Substitutions in a Small Binder Against a Staphylococcal DUF6270 Protein

The target was a DUF6270 domain-containing protein from Staphylococcus; the sequence shown may be one domain of it. Its partner was a designed minibinder of 94 residues. Every structure and every binding outcome below was computed by prediction; none was measured in a laboratory.

Target sequence: MIKIGIIGSCITRDVFNSGHVKNWKDYFEVAAYQSQVTFPSLVSEPINYEKNEATYNNMNDFEIEQINNELNKSFIYKMKNSNIDYLIIDFYGDLFFGIVKDVFGGYLTNKKWLFTRNNIFNQVTEEGQTLSFEKNFKKYFELWTKSVDKFFDNYLINIDATVIIHQSEFKPSYFENNKKKVCKRYYRH
Starting binder sequence: MKKMKVIIVSFSFDNGKIIFIIYLDNFGGGTVGFRRIAELSIEELEKLLEMTKEEVEDLLEDDDDDDFFSLFSKFYVLLIIRIILKVKKINEKR

Predicted complex (target, then binder):
Amino acid sequence: MIKIGIIGSCITRDVFNSGHVKNWKDYFEVAAYQSQVTFPSLVSEPINYEKNEATYNNMNDFEIEQINNELNKSFIYKMKNSNIDYLIIDFYGDLFFGIVKDVFGGYLTNKKWLFTRNNIFNQVTEEGQTLSFEKNFKKYFELWTKSVDKFFDNYLINIDATVIIHQSEFKPSYFENNKKKVCKRYYRH
Amino acid sequence: MKKMKVIIVSFSFDNGKIIFIIYLDNFGGGTVGFRRIAELSIEELEKLLEMTKEEVEDLLEDDDDDDFFSLFSKFYVLLIIRIILKVKKINEKR
Repeated sequence: MIKIGIIGSCITRDVFNSGHVKNWKDYFEVAAYQSQVTFPSLVSEPINYEKNEATYNNMNDFEIEQINNELNKSFIYKMKNSNIDYLIIDFYGDLFFGIVKDVFGGYLTNKKWLFTRNNIFNQVTEEGQTLSFEKNFKKYFELWTKSVDKFFDNYLINIDATVIIHQSEFKPSYFENNKKKVCKRYYRH
Repeated sequence: MKKMKVIIVSFSFDNGKIIFIIYLDNFGGGTVGFRRIAELSIEELEKLLEMTKEEVEDLLEDDDDDDFFSLFSKFYVLLIIRIILKVKKINEKR
């Protein structure tokens, strides 16, 4: 059984889908998966927040796990304990979402669609402290570079796994009806 | 010490099969464009990285919606160059 870790988007996760490849589970296990994340968030310090009844409002179990992994910075630890053979990385989150900076200097991926369901960002972030490639190219590329260097130097160098960089295609095929349409892929579940 | 293995791929589906397009590995596989980048020295990669950063900065100054996919494709190329450079530096020490 080949064990797969994924840091990236649903585009990469969807490679291991019974709708596309019926018997993939006979060969592969997705043993660790962090969805829609940025590298600055992934390697930064844990976020301090207070839980209340609204913290996970309108979130399913998968979304709760994903947000907790990002708040607690626990994914890398979970991945290391999963004995993965391959780590598949895409940079969709870095390219399209960027980060928000918390009040104590950590980072969180700017997941607007998820965080409008609750007030986690309102608790933990400073107003006007977002960075992205499109709006803050120099600052974000520098931060991303330092974050990826930290990831490689502190974590990947000690993992006996092959790293696969997935160059995801974010320009989907044209739709019917003679119209060119660009489709952004976000986390669907 | 074991060399760090990095492979760059694109996935697609054809008739219920996964088709892999391998752009690069540490041992010379992949497409012509990324294979040529992987063969560059650390100094050449640093120069290419700076040139690519300048191209991205020029695209950002145009601020044209028609360039959206060109810009994000260039972002991705930039990140790939930076990863290749990092891996080479790690493997040089090993």

In the starting model, the binder's first strand ran alongside the target strand Thr162 to His166, joined to it by hydrogen bonds between backbones. Greasy binder residues such as Ile7 and Ile8 lined this seam. The binder's third helix lay across target helices, where Leu79 and Ile83 met Phe91 and Trp144, while Arg82 and Lys86 formed salt bridges with Asp149 and Asp153. The second helix added contacts around the target's Phe137. This design was the first template. Each mutant carried two substitutions and was compared with the template of the moment, which was replaced only when a mutant was predicted to bind better.

1. Bearing the I8K and F72Y substitutions, the binder was predicted to bind the target much less strongly, so the template stayed as it was. Ile8, on the first strand, had rested against the target's Ile165; Lys8 lost that contact and only grazed Gln167. In the loop before the third helix, Tyr72 kept Phe72's contacts with Leu95 and Phe96 and gained a hydrogen bond to Glu134. The binder also shifted on the target. A charged lysine probably suited the greasy spot by Ile165 poorly, although the two substitutions were not tested apart.

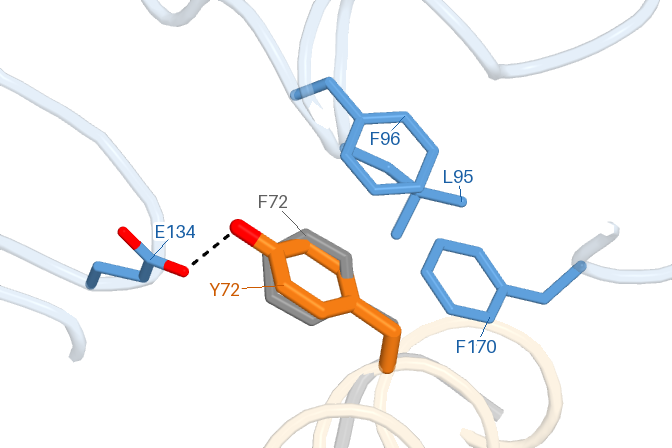
Close-up of F72Y, with the old side chain in gray, the new one in orange, and target residues Leu95, Phe96, Glu134 and Phe170 in blue. Dashes in these pictures mark polar contacts in a single prediction; a bond that most other predictions lack is treated as absent in the text.

2. When K53R and F69M were introduced, the modelled complex with the target was no different in strength, and the template was kept. Lys53, on the second helix, had touched the target's Phe141; Arg53 touched both Phe137 and Phe141. In the loop before the third helix, Met69 stayed against Phe170, as Phe69 had. Both changes preserved the general character of the side chain, positive in one case and greasy in the other, which may be why little changed.

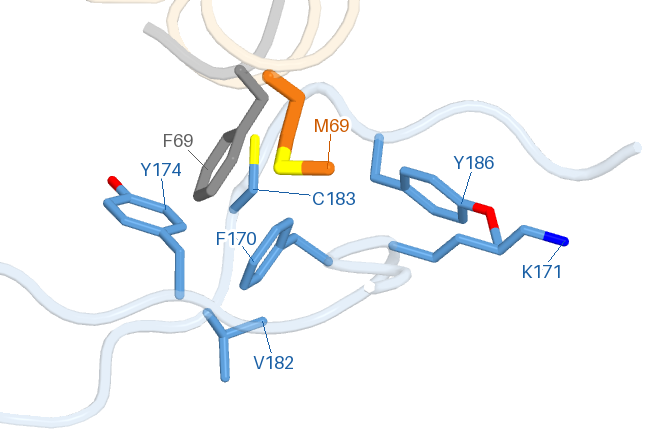
Close-up of F69M beside target residues Phe170, Lys171, Tyr174, Val182, Cys183 and Tyr186.

3. When K2H and V56W were put into the binder, predicted affinity for the target fell sharply, and the template was kept. Lys2, near the start of the chain, had formed a salt bridge with the target's Asp160; His2 had no lasting contact. Val56, on the second helix, had sat against Phe137, but Trp56 did not hold that contact. Nearby, Lys53 lost Phe141 and Glu57 lost Phe137. Tryptophan was perhaps too large for a place that valine had filled, though the lost salt bridge could also have contributed.

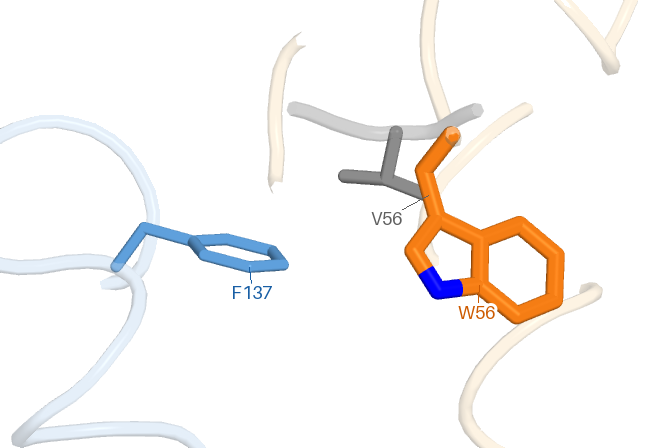
Close-up of V56W beside target residue Phe137.

4. What F75Y and L79F produced, where the target was concerned, was unaltered predicted binding, so the template remained. Both positions lie on the third helix. Tyr75 kept Phe75's contacts with the target's Leu95, Phe133 and Phe137 but gave up Glu134. Phe79 held on to Phe91, Leu95, Phe133 and Trp144 and lost Phe141. Both newcomers were aromatic and could still meet this greasy, aromatic surface, a likely reason for the even result.

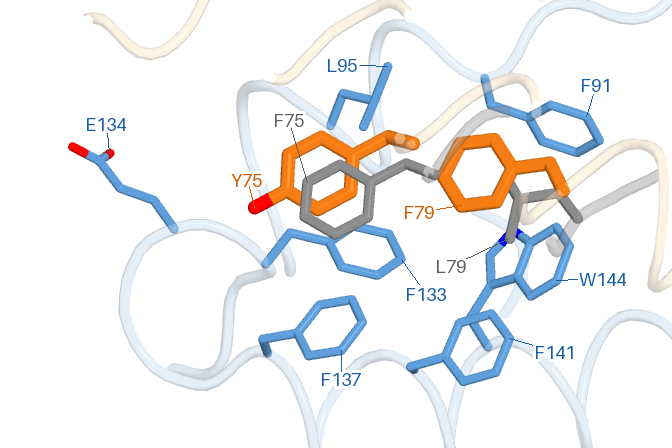
Close-up of F75Y and L79F among target residues Phe91, Leu95, Phe133, Glu134, Phe137, Phe141 and Trp144.

5. Mutant: S73L with I83F; predicted classification: affinity-neutral. The template was not replaced. Ser73, in the loop leading into the third helix, had no steady contact, and Leu73 only brushed the target's Phe170. On the helix itself, Ile83 had met Phe91, Trp144 and Phe152. Phe83 lost Trp144 but reached Ile89, Val148, Val163 and Ile165 as well. One greasy side chain had replaced another in greasy surroundings, yet the wider set of contacts brought no predicted gain.

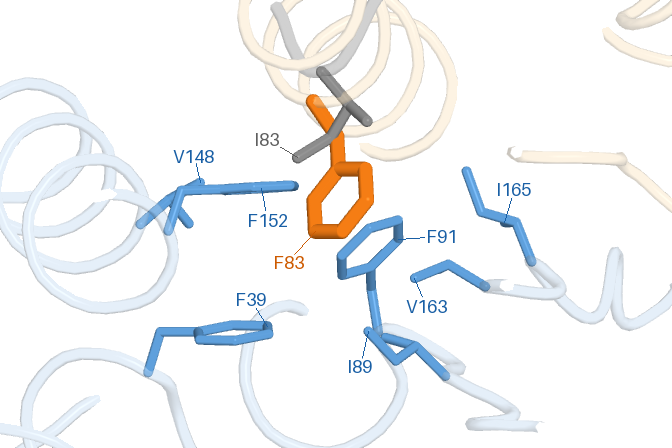
Close-up of I83F among target residues Phe39, Ile89, Phe91, Val148, Phe152, Val163 and Ile165.

6. Bearing the K2I and F13R substitutions, the binder was predicted to bind the target with unchanged strength, and the template stayed. Ile2 could not form Lys2's salt bridge with the target's Asp160 and found no steady contact. Phe13, at the end of the first strand, had lain against Asp14, Val15, His20 and Val21; Arg13 held none of them. The contacts lost do not explain the even result. It does suggest that neither set was essential in this model, and it makes the loss of Lys2 a less likely main cause of the sharp fall seen with K2H and V56W.

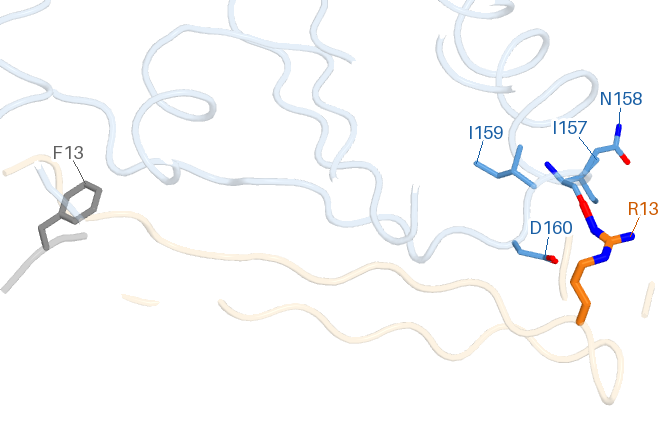
Close-up of F13R, with the old binder laid onto the new pose and target residues Ile157, Asn158, Ile159 and Asp160 drawn.

7. When F11T and R82Y were introduced, the complex with the target was predicted to be tighter, and this mutant became the new template. Phe11, on the first strand, had touched the target's Val15 and His166; Thr11 kept His166 and added a hydrogen bond to it. On the third helix, Arg82 had touched Phe141, Trp144 and Thr145 and formed a salt bridge with Asp149. Tyr82 gave up Phe141 and the salt bridge, but met Val148 and made a hydrogen bond to Asp149. Tyrosine may suit this mixed site because it is both aromatic and polar. The gain belongs to the pair, since neither substitution was tested alone.

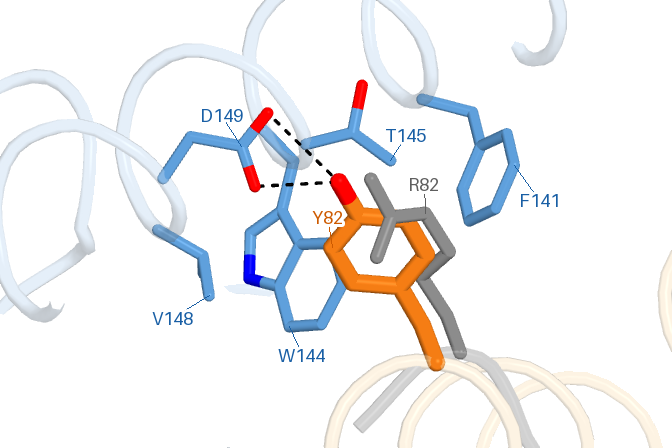
Close-up of R82Y among target residues Phe141, Trp144, Thr145, Val148 and Asp149.

8. When S10L and F27I were put into the binder, now carrying Thr11 and Tyr82, predicted affinity for the target held, and the template was kept. Ser10, on the first strand, had only grazed the target's His166 and Gln167; Leu10 settled against Gln167. Position 27, in a loop, had no steady contact before or after. The binder shifted, and Thr11 gained backbone hydrogen bonds with Gln167 and Glu169, while Phe13 lost His20. These gains and losses may have offset one another.

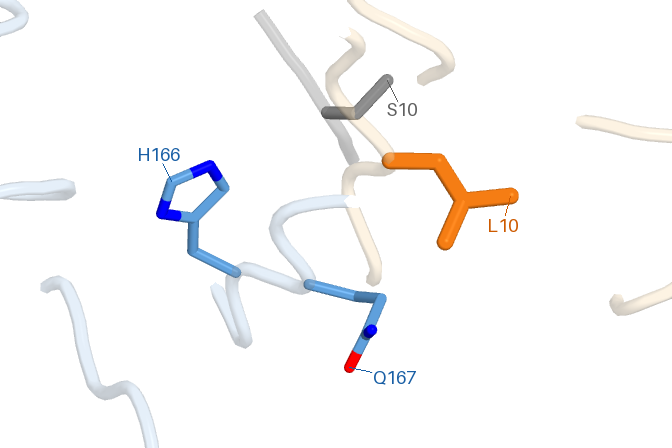
Close-up of S10L beside target residues His166 and Gln167.

9. What K5R and I18N produced, where the target was concerned, was unaltered predicted binding, and the template remained. Arg5, on the first strand, kept Lys5's backbone hydrogen bond with the target's Val163 and also touched Thr162. On the second strand, Ile18 had rested against Val15, while Asn18 found no steady contact. The binder shifted again. Arginine retains lysine's positive charge, so a mild effect at position 5 is unsurprising.

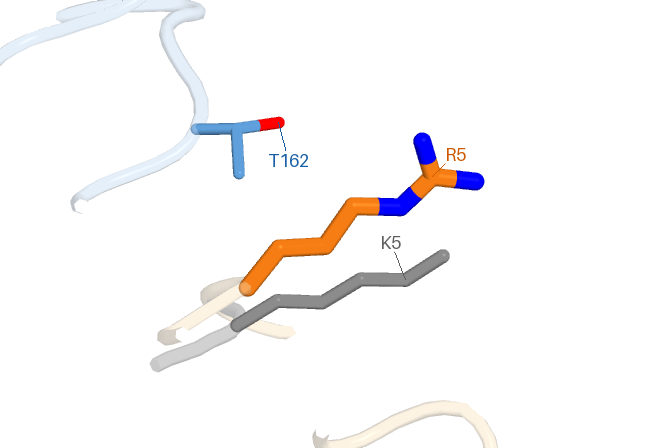
Close-up of K5R beside target residue Thr162.

10. Mutant: K5E with N26S; predicted classification: affinity-neutral. The template was not replaced. Glu5 reversed the charge of Lys5, yet the backbone hydrogen bond with the target's Val163 remained. Position 26, in a loop, lacked steady contact with either residue. Together with K5R, this suggests that the backbone at position 5 mattered more than its side chain.

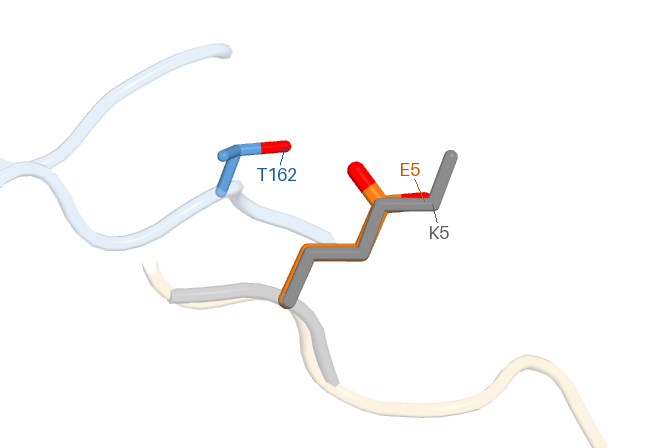
Close-up of K5E beside target residue Thr162.

11. Bearing the F13Y and F27W substitutions, the binder was predicted to bind the target with unchanged strength, so the template stayed. Tyr13 remained against the target's His20, just as Phe13 had, and Trp27 made no more steady contact than Phe27. Tyrosine keeps the aromatic ring of phenylalanine, which fits the small effect at position 13.

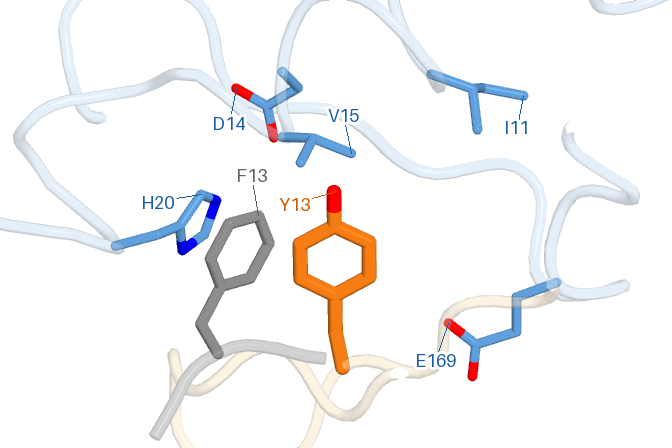
Close-up of F13Y, with the old binder laid onto the new pose and target residues Ile11, Asp14, Val15, His20 and Glu169 drawn.

12. When L79Y and Y82D were introduced, the complex with the target was predicted to be much weaker, and the template was kept. Leu79 had nestled among the target's Phe91, Leu95, Phe133, Phe141 and Trp144. Tyr82 had met Trp144, Thr145 and Val148 and made a hydrogen bond to Asp149. The model could not place either new side chain reliably, so its contacts cannot explain the fall. One plausible factor is that Asp82 put a negative charge near the target's own Asp149, but the share owed to each substitution is unknown.

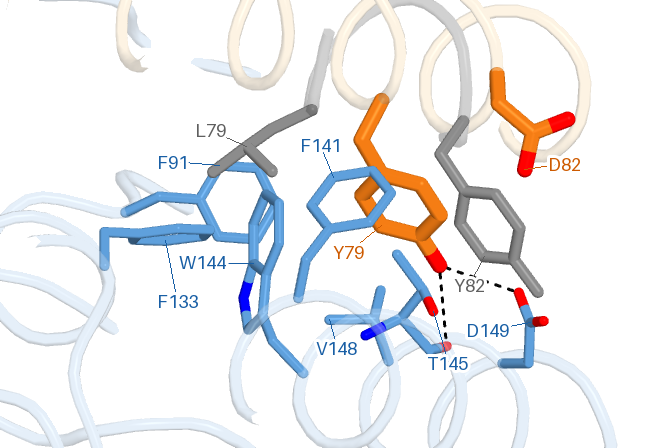
Close-up of L79Y and Y82D among target residues Phe91, Phe133, Phe141, Trp144, Thr145, Val148 and Asp149.

13. When G16N and Y76E were put into the binder, predicted affinity for the target held, and the template remained. Position 16, in a loop, grazed the target's His20 before and after. On the third helix, Tyr76 had touched Phe91, Leu95 and Gln167, with hydrogen bonds to the backbone of His166 and Ser168. Glu76 lost Phe91 and His166 but kept Leu95 and Gln167 and strengthened its links to Ser168. New polar contacts may have made up for the lost aromatic one.

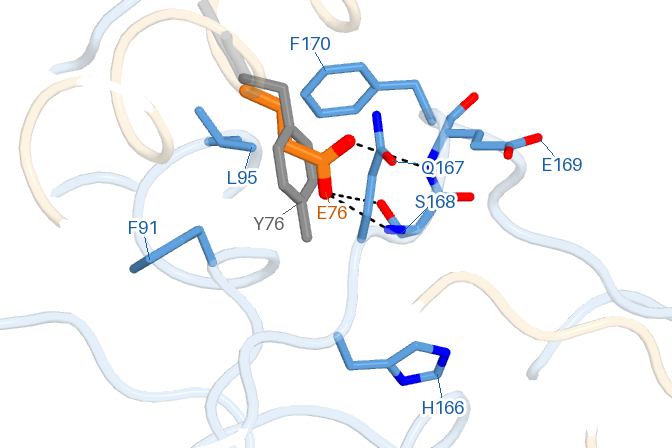
Close-up of Y76E among target residues Phe91, Leu95, His166, Gln167, Ser168, Glu169 and Phe170.

14. What S10N and F75Y produced, where the target was concerned, was unaltered predicted binding, and the template was kept. Asn10 still made only glancing contacts, now extending to the target's Ser168 and Glu169. Tyr75 stayed by Leu95, Phe133 and Phe137, lost Glu134, and gained a hydrogen bond to the backbone of Phe133. As in the earlier mutant with F75Y, keeping an aromatic ring here probably kept most of what phenylalanine had offered.

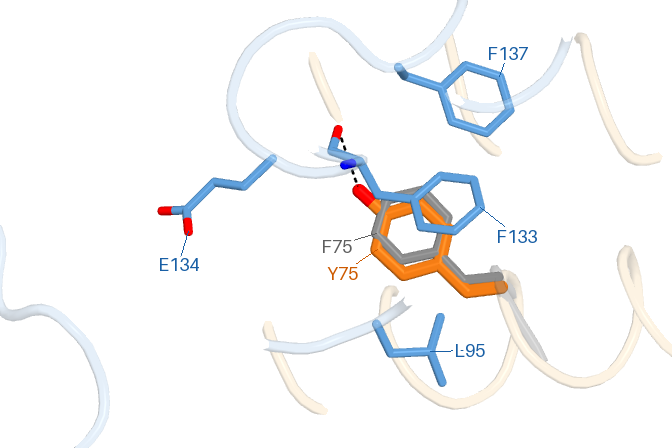
Close-up of F75Y among target residues Leu95, Phe133, Glu134 and Phe137.

15. Mutant: F75R with K86R; predicted classification: affinity-enhancing. It became the new template. Phe75 had touched the target's Leu95, Phe133, Glu134 and Phe137; Arg75 kept only Phe133 among the greasy three but formed a salt bridge with Glu134. Farther along the third helix, Arg86 preserved Lys86's contacts with Asp149 and Phe152 and its salt bridges with Asp149 and Asp153. The binder also shifted. The new opposite-charge pairing at Glu134 is a reasonable explanation, but the substitutions were not separated.

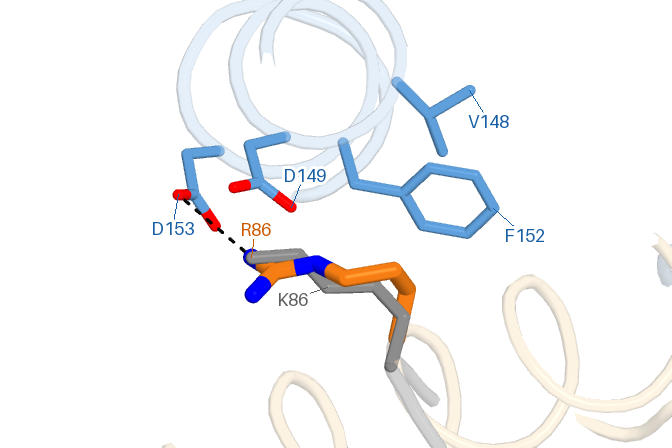
Close-up of K86R among target residues Val148, Asp149, Phe152 and Asp153.

The last template was the best design overall. It carried F11T, R82Y, F75R and K86R, and was predicted to bind much more strongly than the starting design.

Final binder sequence: MKKMKVIIVSTSFDNGKIIFIIYLDNFGGGTVGFRRIAELSIEELEKLLEMTKEEVEDLLEDDDDDDFFSLFSKRYVLLIIYIILRVKKINEKR

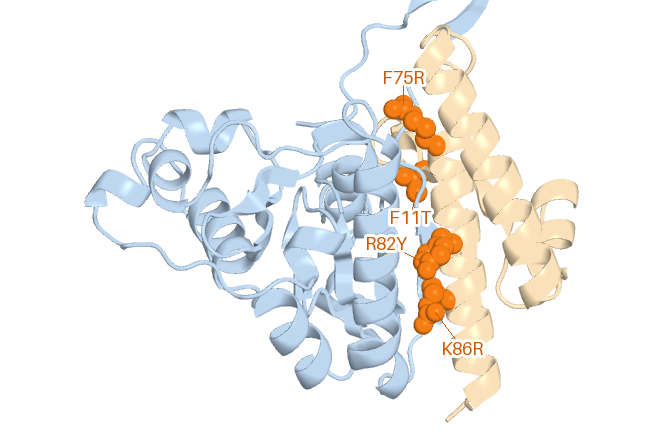
The whole final complex, with the target in pale blue, the binder in pale orange, and the side chains that differ from the start as orange spheres.

What this target wants from a binder, as far as the predictions show, is a strand paired with Thr162 to His166 and a helix that is greasy in its middle and charged or polar at its edges. On the strand, the predictions favor a greasy residue at position 8, facing Ile165, and threonine at 11, near His166. Lysine at 8 is best avoided, with the caution that it was tested alongside F72Y. Position 5 tolerated either charge.

On the third helix, leucine or phenylalanine served at 79, and isoleucine or phenylalanine at 83. Tyrosine at 82, beside Trp144 and Asp149, and arginine at 75, beside Glu134, both appeared in improved pairs. A positive residue at 86 suits Asp149 and Asp153. Aspartate at 82 and tyrosine at 79 are suspect, though they were tried only together. On the second helix, valine at 56 looks safer than tryptophan, again with some doubt because K2H came with it. Positions 13 and 76 accepted quite different side chains, and loop positions 26 and 27 made no steady contact, so the predictions favor spending effort elsewhere.